# Designing an antibody against an MmcQ/YjbR family protein

The target is an MmcQ/YjbR family DNA-binding protein from Chromobacteriaceae: MPLPAALFDEMLDHARALPGAEFDVKWGGTRVVSIGGKMFLVCGEAGISYKVADDDFLALSGLPGVRPAPYLARARWVQVVSLEALAPDDIRRGIERSRQLVLSKLPKAQRQAWS

The starting antibody Fv, numbered sequentially along each chain: VH: EVQLVQSGAEVKKPGASVKVSCKASGYGLDFIILYWVRQAPGQGLEWIGEIDDVEDTINFNEKFKSRATLTVDTSTSTAYLELSSLRSEDTAVYYCARDADLEYWGQGTLVTVSS VL: DIQMTQSPSSLSASVGDRVTITCKASQNIKIFLAWFQQKPGKAPKGLIYSASYLESGVPSRFSGSGSGTDFTLTISSLQPEDFATYYCQQSYSNSSTFGQGTKVEIK

Modelled complex:
Amino acid sequence: MPLPAALFDEMLDHARALPGAEFDVKWGGTRVVSIGGKMFLVCGEAGISYKVADDDFLALSGLPGVRPAPYLARARWVQVVSLEALAPDDIRRGIERSRQLVLSKLPKAQRQAWS
Amino acid sequence: EVQLVQSGAEVKKPGASVKVSCKASGYGLDFIILYWVRQAPGQGLEWIGEIDDVEDTINFNEKFKSRATLTVDTSTSTAYLELSSLRSEDTAVYYCARDADLEYWGQGTLVTVSS
Amino acid sequence: DIQMTQSPSSLSASVGDRVTITCKASQNIKIFLAWFQQKPGKAPKGLIYSASYLESGVPSRFSGSGSGTDFTLTISSLQPEDFATYYCQQSYSNSSTFGQGTKVEIK
């Protein structure tokens, strides 16, 4: 069962409310949320993608309705394609963790501005 | 989505440099990983290096690190591979490719190095 | 660097055969392994990413398996268009490497 269309808007609204969030549309229609010019959420037709901790990648990508994110698996991104294993609140917490992971690699001045 | 169009064939003498271009049409090169790969006549694929706009890194195969330069001109959505100190064994088809996990490859650029 | 060793280097097979190609990594690369198909005079085409995930538009007769150091590409019923050279590639490390290739020929 594909993700409900309303879920994409809910997750985008959640991400955009986080400090320093920047919304953009890339690749001819894909909605992206970034911090410091680096994306932490990708909402495409196939699903919702976000970065995860290195230690969590294999476990999360192996869950029902979750896979290594196309284009981004090497960077430890997962894509949620159905709600079989992850509930909406799990995805919200995942997006928050994704932002923190991306933020941690930004220059110190930027990290302090949005911590 | 992204189409990758490479510059035309080149004939060079040993010791010269070559600069191969790879232009993304329709969309820019931000938020993607762009790989460079070559294939000598009758041989397998050899990875040269990458520009990773997701992790903000540039990485090289050690074999090429001292002679290869990877750049992007964001104003023209064009990536470049420059290879210096050419030798006859550098004769190959050079490819740019989007993302090791998914396949948009340029059409290839034949570089011939001969005396 | 992580060395990728494919077996066999070449094989002969008939249409309808089940074909298995293996790829061994010199160290643990988790699931960061892709498979490519290349026909003469053409750029490579992706088949499998992250060891077992089929690329869009790739026929279901192709499958990938493995993790860690040992990986397998399987073609369940070989078709005339599948005669090609196949490569594995690791993208675990910052210096990606390809296997040497496996040529699949008509018997």

All structures and binding effects here are computed, and none has been tested experimentally.

## 1. CDR-H1 and the light framework

Problem: What do heavy I33L, heavy Y35V and light Y49K do to the starting design?

Solution: They are predicted to weaken binding greatly, leaving no reliable pose. Both heavy positions only graze the target, but light Y49 rests on target P68 and P70 and hydrogen-bonds to the P68 backbone. Losing that ring is a plausible cause.

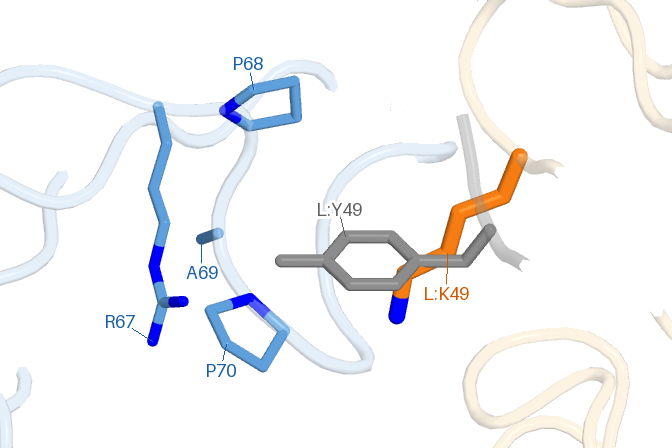
Light Y49K near target P68 and P70, with the old side chain gray, the new one orange and target residues blue. These views use one predicted model apiece and draw its polar contacts as dashes; the text follows the consensus of the predictions, so the two can differ.

## 2. CDR-H2, H3 and L3

Problem: How do heavy T57K, heavy D101S and light S91E fare?

Solution: The calculation favors them, and this becomes the working design. Light 91 loses its backbone hydrogen bond to target R74, while heavy I33 settles against that arginine. Heavy 57 stays clear of the target and heavy 101 still skims target Y71. Glutamate may complement R74's charge, but the contacts give no clear explanation.

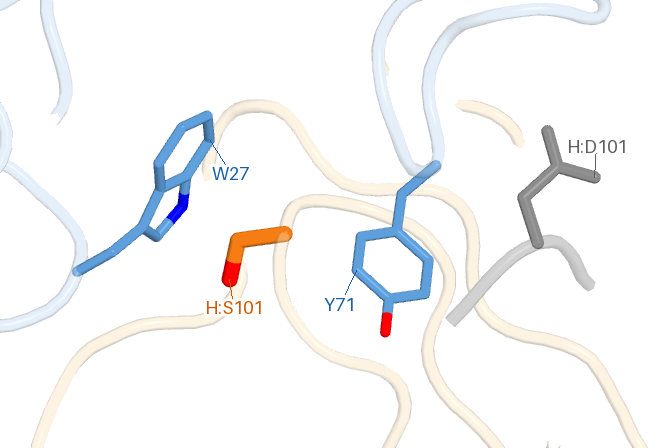
Heavy D101S near target W27 and Y71, with the old binder laid onto the new pose.

## 3. CDR-H2, the light framework and L2

Problem: What follows from heavy D53Y, light Y49G and light E55F?

Solution: The combination is strongly disfavored, with no dependable pose. It removes heavy D53's salt bridge to target K38 and light Y49's ring from the target prolines, and either loss could matter. Light E55 had only brushed target Y71.

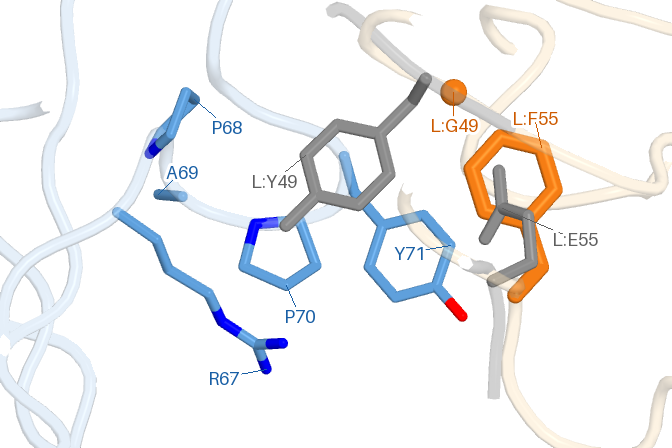
Light Y49G and E55F near target P68, P70 and Y71.

## 4. CDR-H1 and H3

Problem: Do heavy D30R and L102V help or hurt?

Solution: They are expected to hurt badly. Heavy 30 trades a backbone hydrogen bond with target W27 for a positive charge near target K26, probably a repulsive pairing. The shorter heavy V102 loses leucine's contact with target Y71.

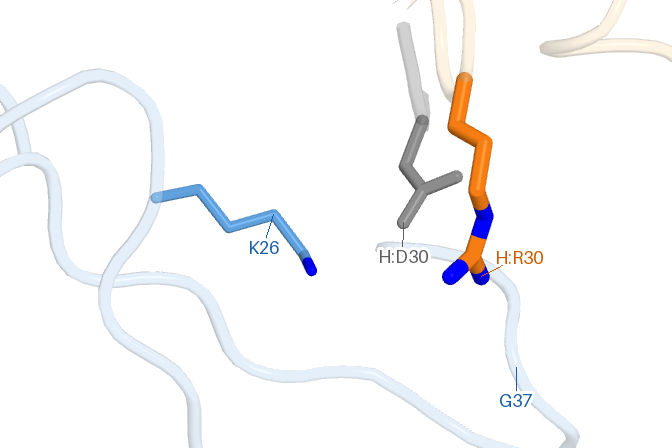
Heavy D30R near target K26 and G37.

## 5. CDR-H1, H3 and the light framework

Problem: What about heavy D30E, heavy D99E and light Y49R?

Solution: Binding is predicted to weaken. The lengthened acids keep their partners, heavy 30 with target W27 and heavy 99 with target Y71. Light R49 moves to Y71, giving up tyrosine's hydrogen bond and proline contacts, which is the likelier cost.

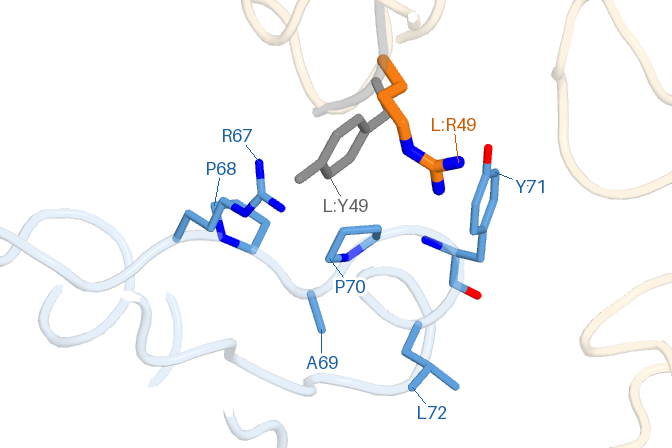
Light Y49R beside the target stretch from R67 to L72.

## 6. CDR-H1, L1 and the light framework

Problem: How does the calculation judge heavy G26Q, light F32W and light Y49W?

Solution: It disfavors them. The larger rings reach further, light W32 to target A73 and light W49 to target A69, while heavy 26 stays unengaged. However, the hydrogen bonds from light 49 to target P68 and heavy D30 to target W27 disappear, as does light S50's contact with P68. Extra bulk apparently does not compensate.

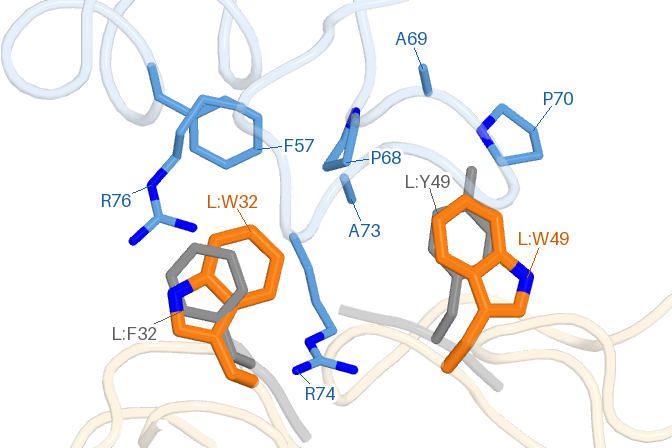
Light F32W and Y49W near target F57, P68, P70, R74 and R76.

## 7. CDR-H3 and L1

Problem: What happens with heavy A100P and light F32I?

Solution: The pair is expected to hurt. Light I32 keeps target F57 but loses R74 and R76, perhaps because a flat ring suits arginines better. Heavy P100 gains target Y71, but heavy D99 leaves it, and heavy D30 loses its bond to target W27.

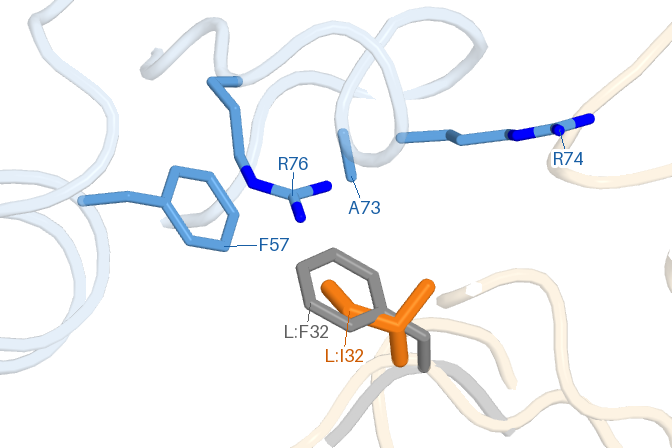
Light F32I near target F57, R74 and R76.

## 8. CDR-H1, the light framework and L3

Problem: Where do heavy I32Y, light Y49M and light E91G lead?

Solution: Predicted binding falls sharply. Heavy 32 shifts from target W27 to Y71. Light M49 still covers the target prolines but lacks tyrosine's hydrogen bond. Light G91 makes a backbone bond to target R74 yet removes a nearby negative charge. Any of these could contribute.

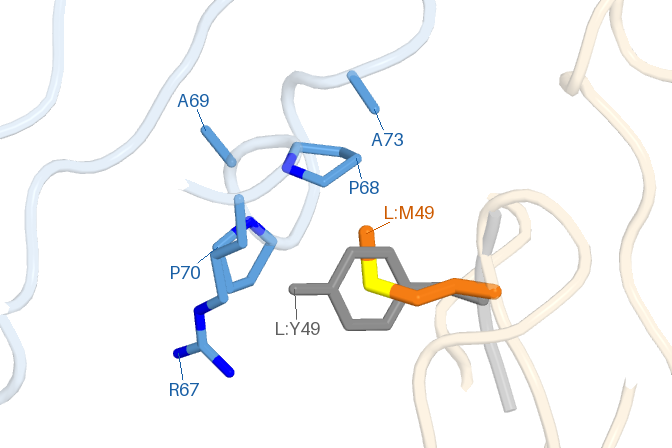
Light Y49M near target P68 and P70.

## 9. CDR-H2 and H3

Problem: What is the effect of heavy E55D and A100M?

Solution: Predicted binding is essentially unchanged, so the working design stays. The shorter heavy D55 loses salt bridges to target K51 and K105 and contact with A75, while heavy M100 and D30 gain packing against target W27. Either the changes offset each other or those bridges contribute little.

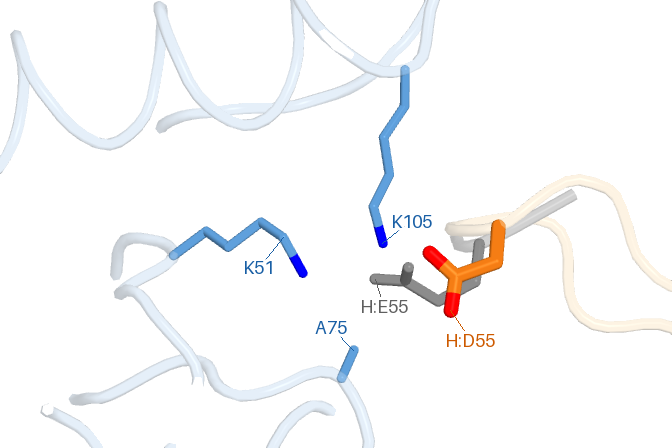
Heavy E55D near target K51, A75 and K105.

## 10. CDR-H2, L2 and L3

Problem: How do heavy E55V, light S52A and light S96L compare?

Solution: They are predicted to strengthen binding and join the working design. Light L96 now lies against target R74, whose long side chain offers nonpolar surface, as heavy I33 withdraws. Heavy D30 engages target W27 more fully. Neither heavy V55 nor light A52 holds a contact, so the bridges to target K51 and K105 appear dispensable.

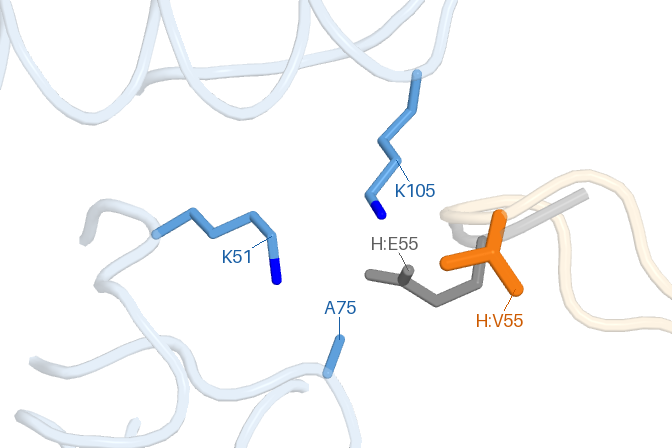
Heavy E55V near target K51, A75 and K105.

## 11. CDR-H1

Problem: What do heavy Y27Q and F31W bring?

Solution: They are expected to hurt. Heavy Q27 keeps target W27 but loses G28, suggesting that tyrosine's broad ring covers this loop better. Heavy 31 makes only marginal contact with W27, even as tryptophan.

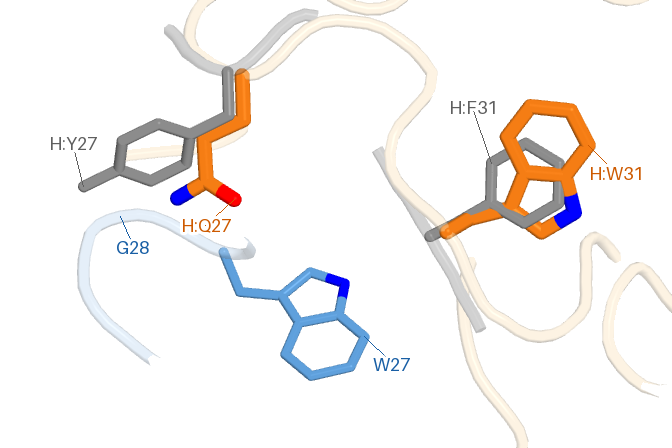
Heavy Y27Q and F31W near target W27 and G28.

## 12. CDR-H1 and L3

Problem: What results from heavy Y27L, light E91D and light L96D?

Solution: The calculation heavily disfavors them and finds no trustworthy pose. Heavy 27 loses the ring that covers target W27 and G28. Both light residues had packed against target R74, and short aspartates may replace that packing poorly despite their complementary charge.

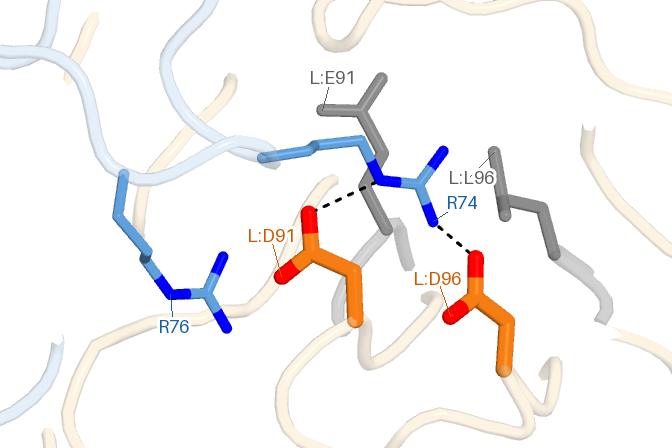
Light E91D and L96D near target R74 and R76.

## 13. CDR-H1 and H3

Problem: Do heavy I33T and D99E help or hurt?

Solution: They are expected to help, and both enter the working design. Heavy 33 gives up faint contacts with target Y71 and R74, while heavy 99 stays against Y71. These contacts do not explain the gain. D99E also appears in disfavored variant 5, so a combination's outcome cannot be assigned to each member.

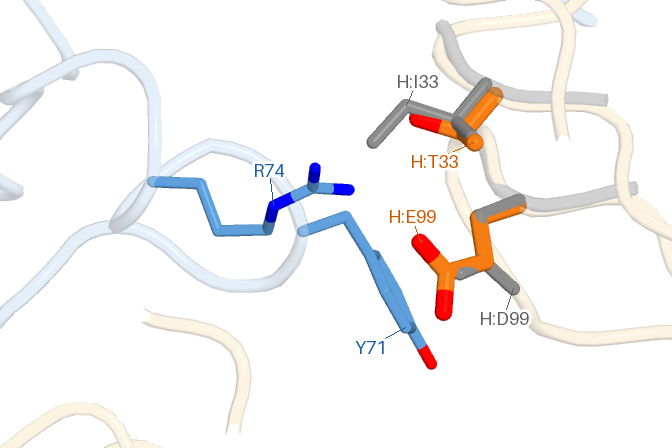
Heavy D99E and I33T near target Y71 and R74.

## 14. CDR-H2, the light framework and L2

Problem: How do heavy E50K, light Y49Q and light Y53T fare?

Solution: Binding is predicted to weaken severely, and the pose becomes uncertain. Heavy E50's salt bridge partner, target R74, would likely repel lysine. The light mutations also remove two rings from the target's R67 to P70 stretch.

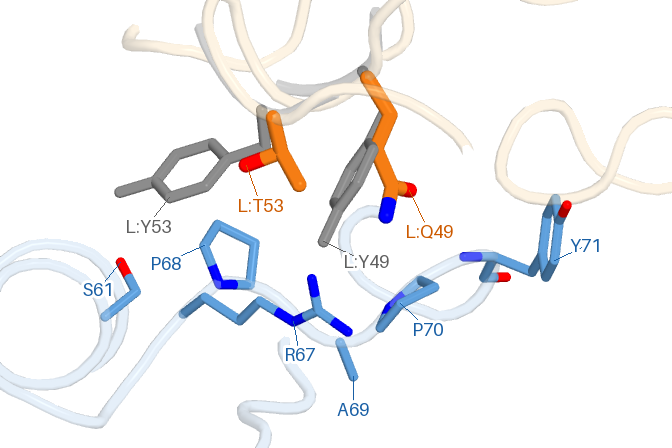
Light Y49Q and Y53T near target R67, P68 and P70, with the variant laid onto the earlier design's pose.

## 15. CDR-H2 and H3

Problem: What comes of heavy D56S and S101V?

Solution: The calculation sees little difference, and neither is kept. Heavy S56 replaces a salt bridge to target K38 with a hydrogen bond, and heavy V101 stays against target W27. Retaining both partners may explain the tolerance.

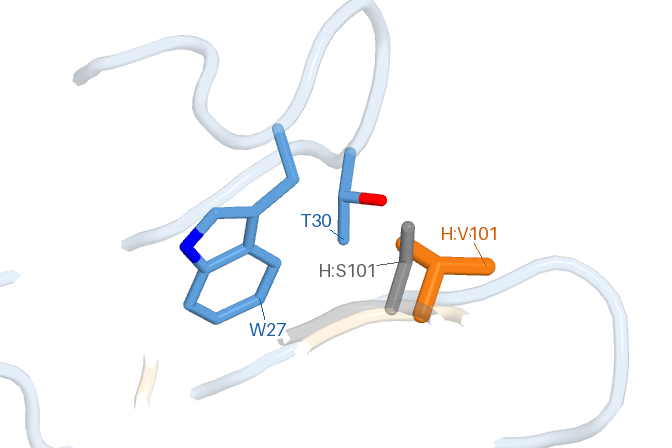
Heavy S101V near target W27 and T30.

## 16. CDR-H1, H3 and L2

Problem: What about heavy I32D, heavy S101T and light S50A?

Solution: They are expected to hurt greatly. Heavy I32 had nestled among target W27, Y71 and L72, a greasy site probably ill-suited to aspartate. The pose shifts, and target K38 exchanges heavy D53 and D56 for heavy D52, V54 and V55. Heavy T101 keeps target W27 and adds V42, while light A50 keeps target P68.

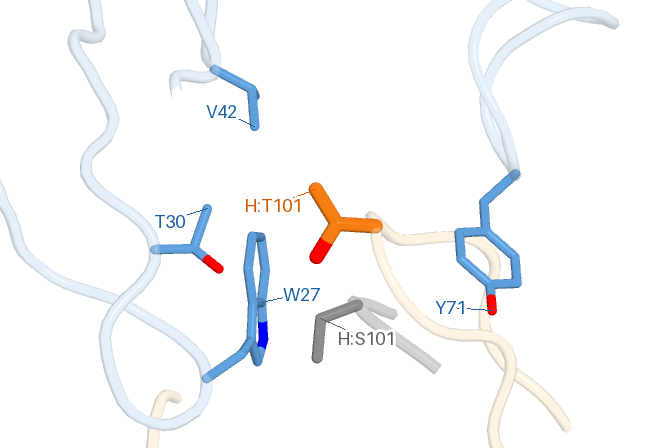
Heavy S101T near target W27, T30, V42 and Y71.

## 17. CDR-H1 and the light framework

Problem: How are heavy I32L and light Y49I judged?

Solution: Both together are strongly disfavored, with no credible pose. Leucine branches differently and may fit poorly among target W27, Y71 and L72. Light I49 has neither a ring for the target prolines nor a hydroxyl for the P68 backbone.

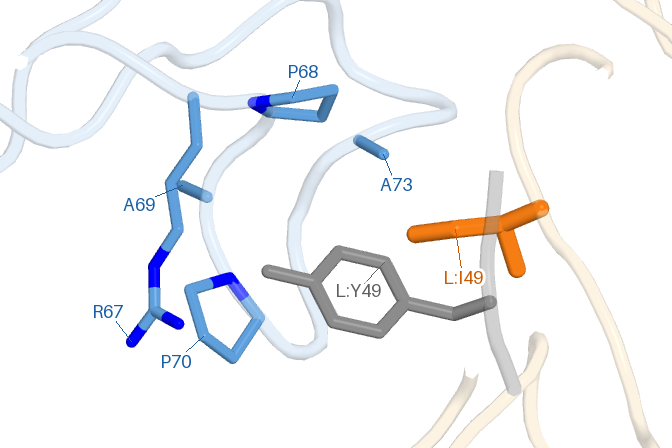
Light Y49I near target P68 and P70.

## 18. CDR-H3 and L3

Problem: What do heavy E103K and light E91S do?

Solution: Predicted binding drops steeply, and no pose is well supported. Heavy E103 had packed against target Y71 and bonded to it through its backbone, while light E91 lay against target R74. Removing two acids and adding a lysine may be costly against this basic surface.

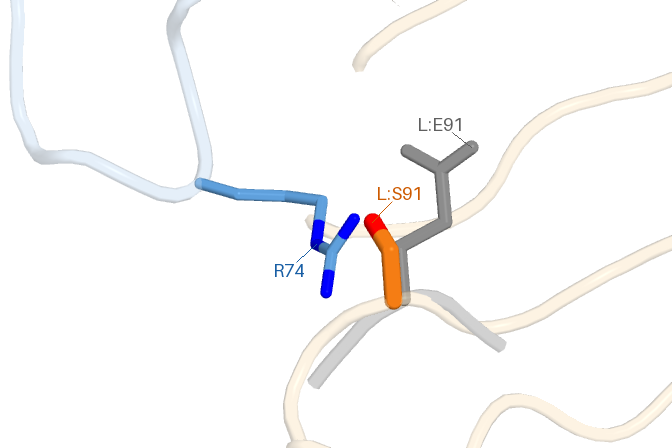
Light E91S near target R74, with the variant laid onto the earlier design's pose.

## What this target wants

Variant 13 is the best overall, with a confidently modeled interface and far better predicted binding than the start. It carries heavy I33T, E55V, T57K, D99E and D101S, plus light S52A, S91E and S96L.

Its sequence is: VH: EVQLVQSGAEVKKPGASVKVSCKASGYGLDFITLYWVRQAPGQGLEWIGEIDDVVDKINFNEKFKSRATLTVDTSTSTAYLELSSLRSEDTAVYYCAREASLEYWGQGTLVTVSS VL: DIQMTQSPSSLSASVGDRVTITCKASQNIKIFLAWFQQKPGKAPKGLIYSAAYLESGVPSRFSGSGSGTDFTLTISSLQPEDFATYYCQQEYSNSLTFGQGTKVEIK

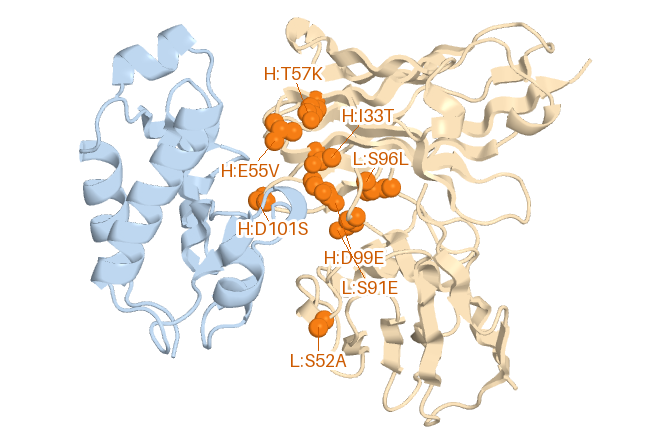
The final complex, with the target pale blue, the binder pale orange and side chains that differ from the start as orange spheres.

Every variant combines mutations, so preferences at single positions are inferences. The predictions favor aromatic rings at heavy Y27 against target W27 and G28, light F32 against target F57 and R76, and light Y49 and Y53 around target P68. Every variant replacing light Y49 is disfavored, suggesting that both its ring and its hydroxyl matter. They also favor isoleucine at heavy 32, among target W27, Y71 and L72.

Acids are favored at heavy D30, E50 and D53, facing target K26, R74 and K38 respectively. Target R74 also takes packing from light E91 and L96, and target Y71 from heavy E99 and E103. Heavy 55 needs no salt bridge, and heavy 56 and 101 appear to tolerate small neutral side chains.

The predictions argue against positive charges facing the target's lysines and arginines, aspartate in place of nonpolar packing, and swapping the key rings for smaller or bulkier side chains.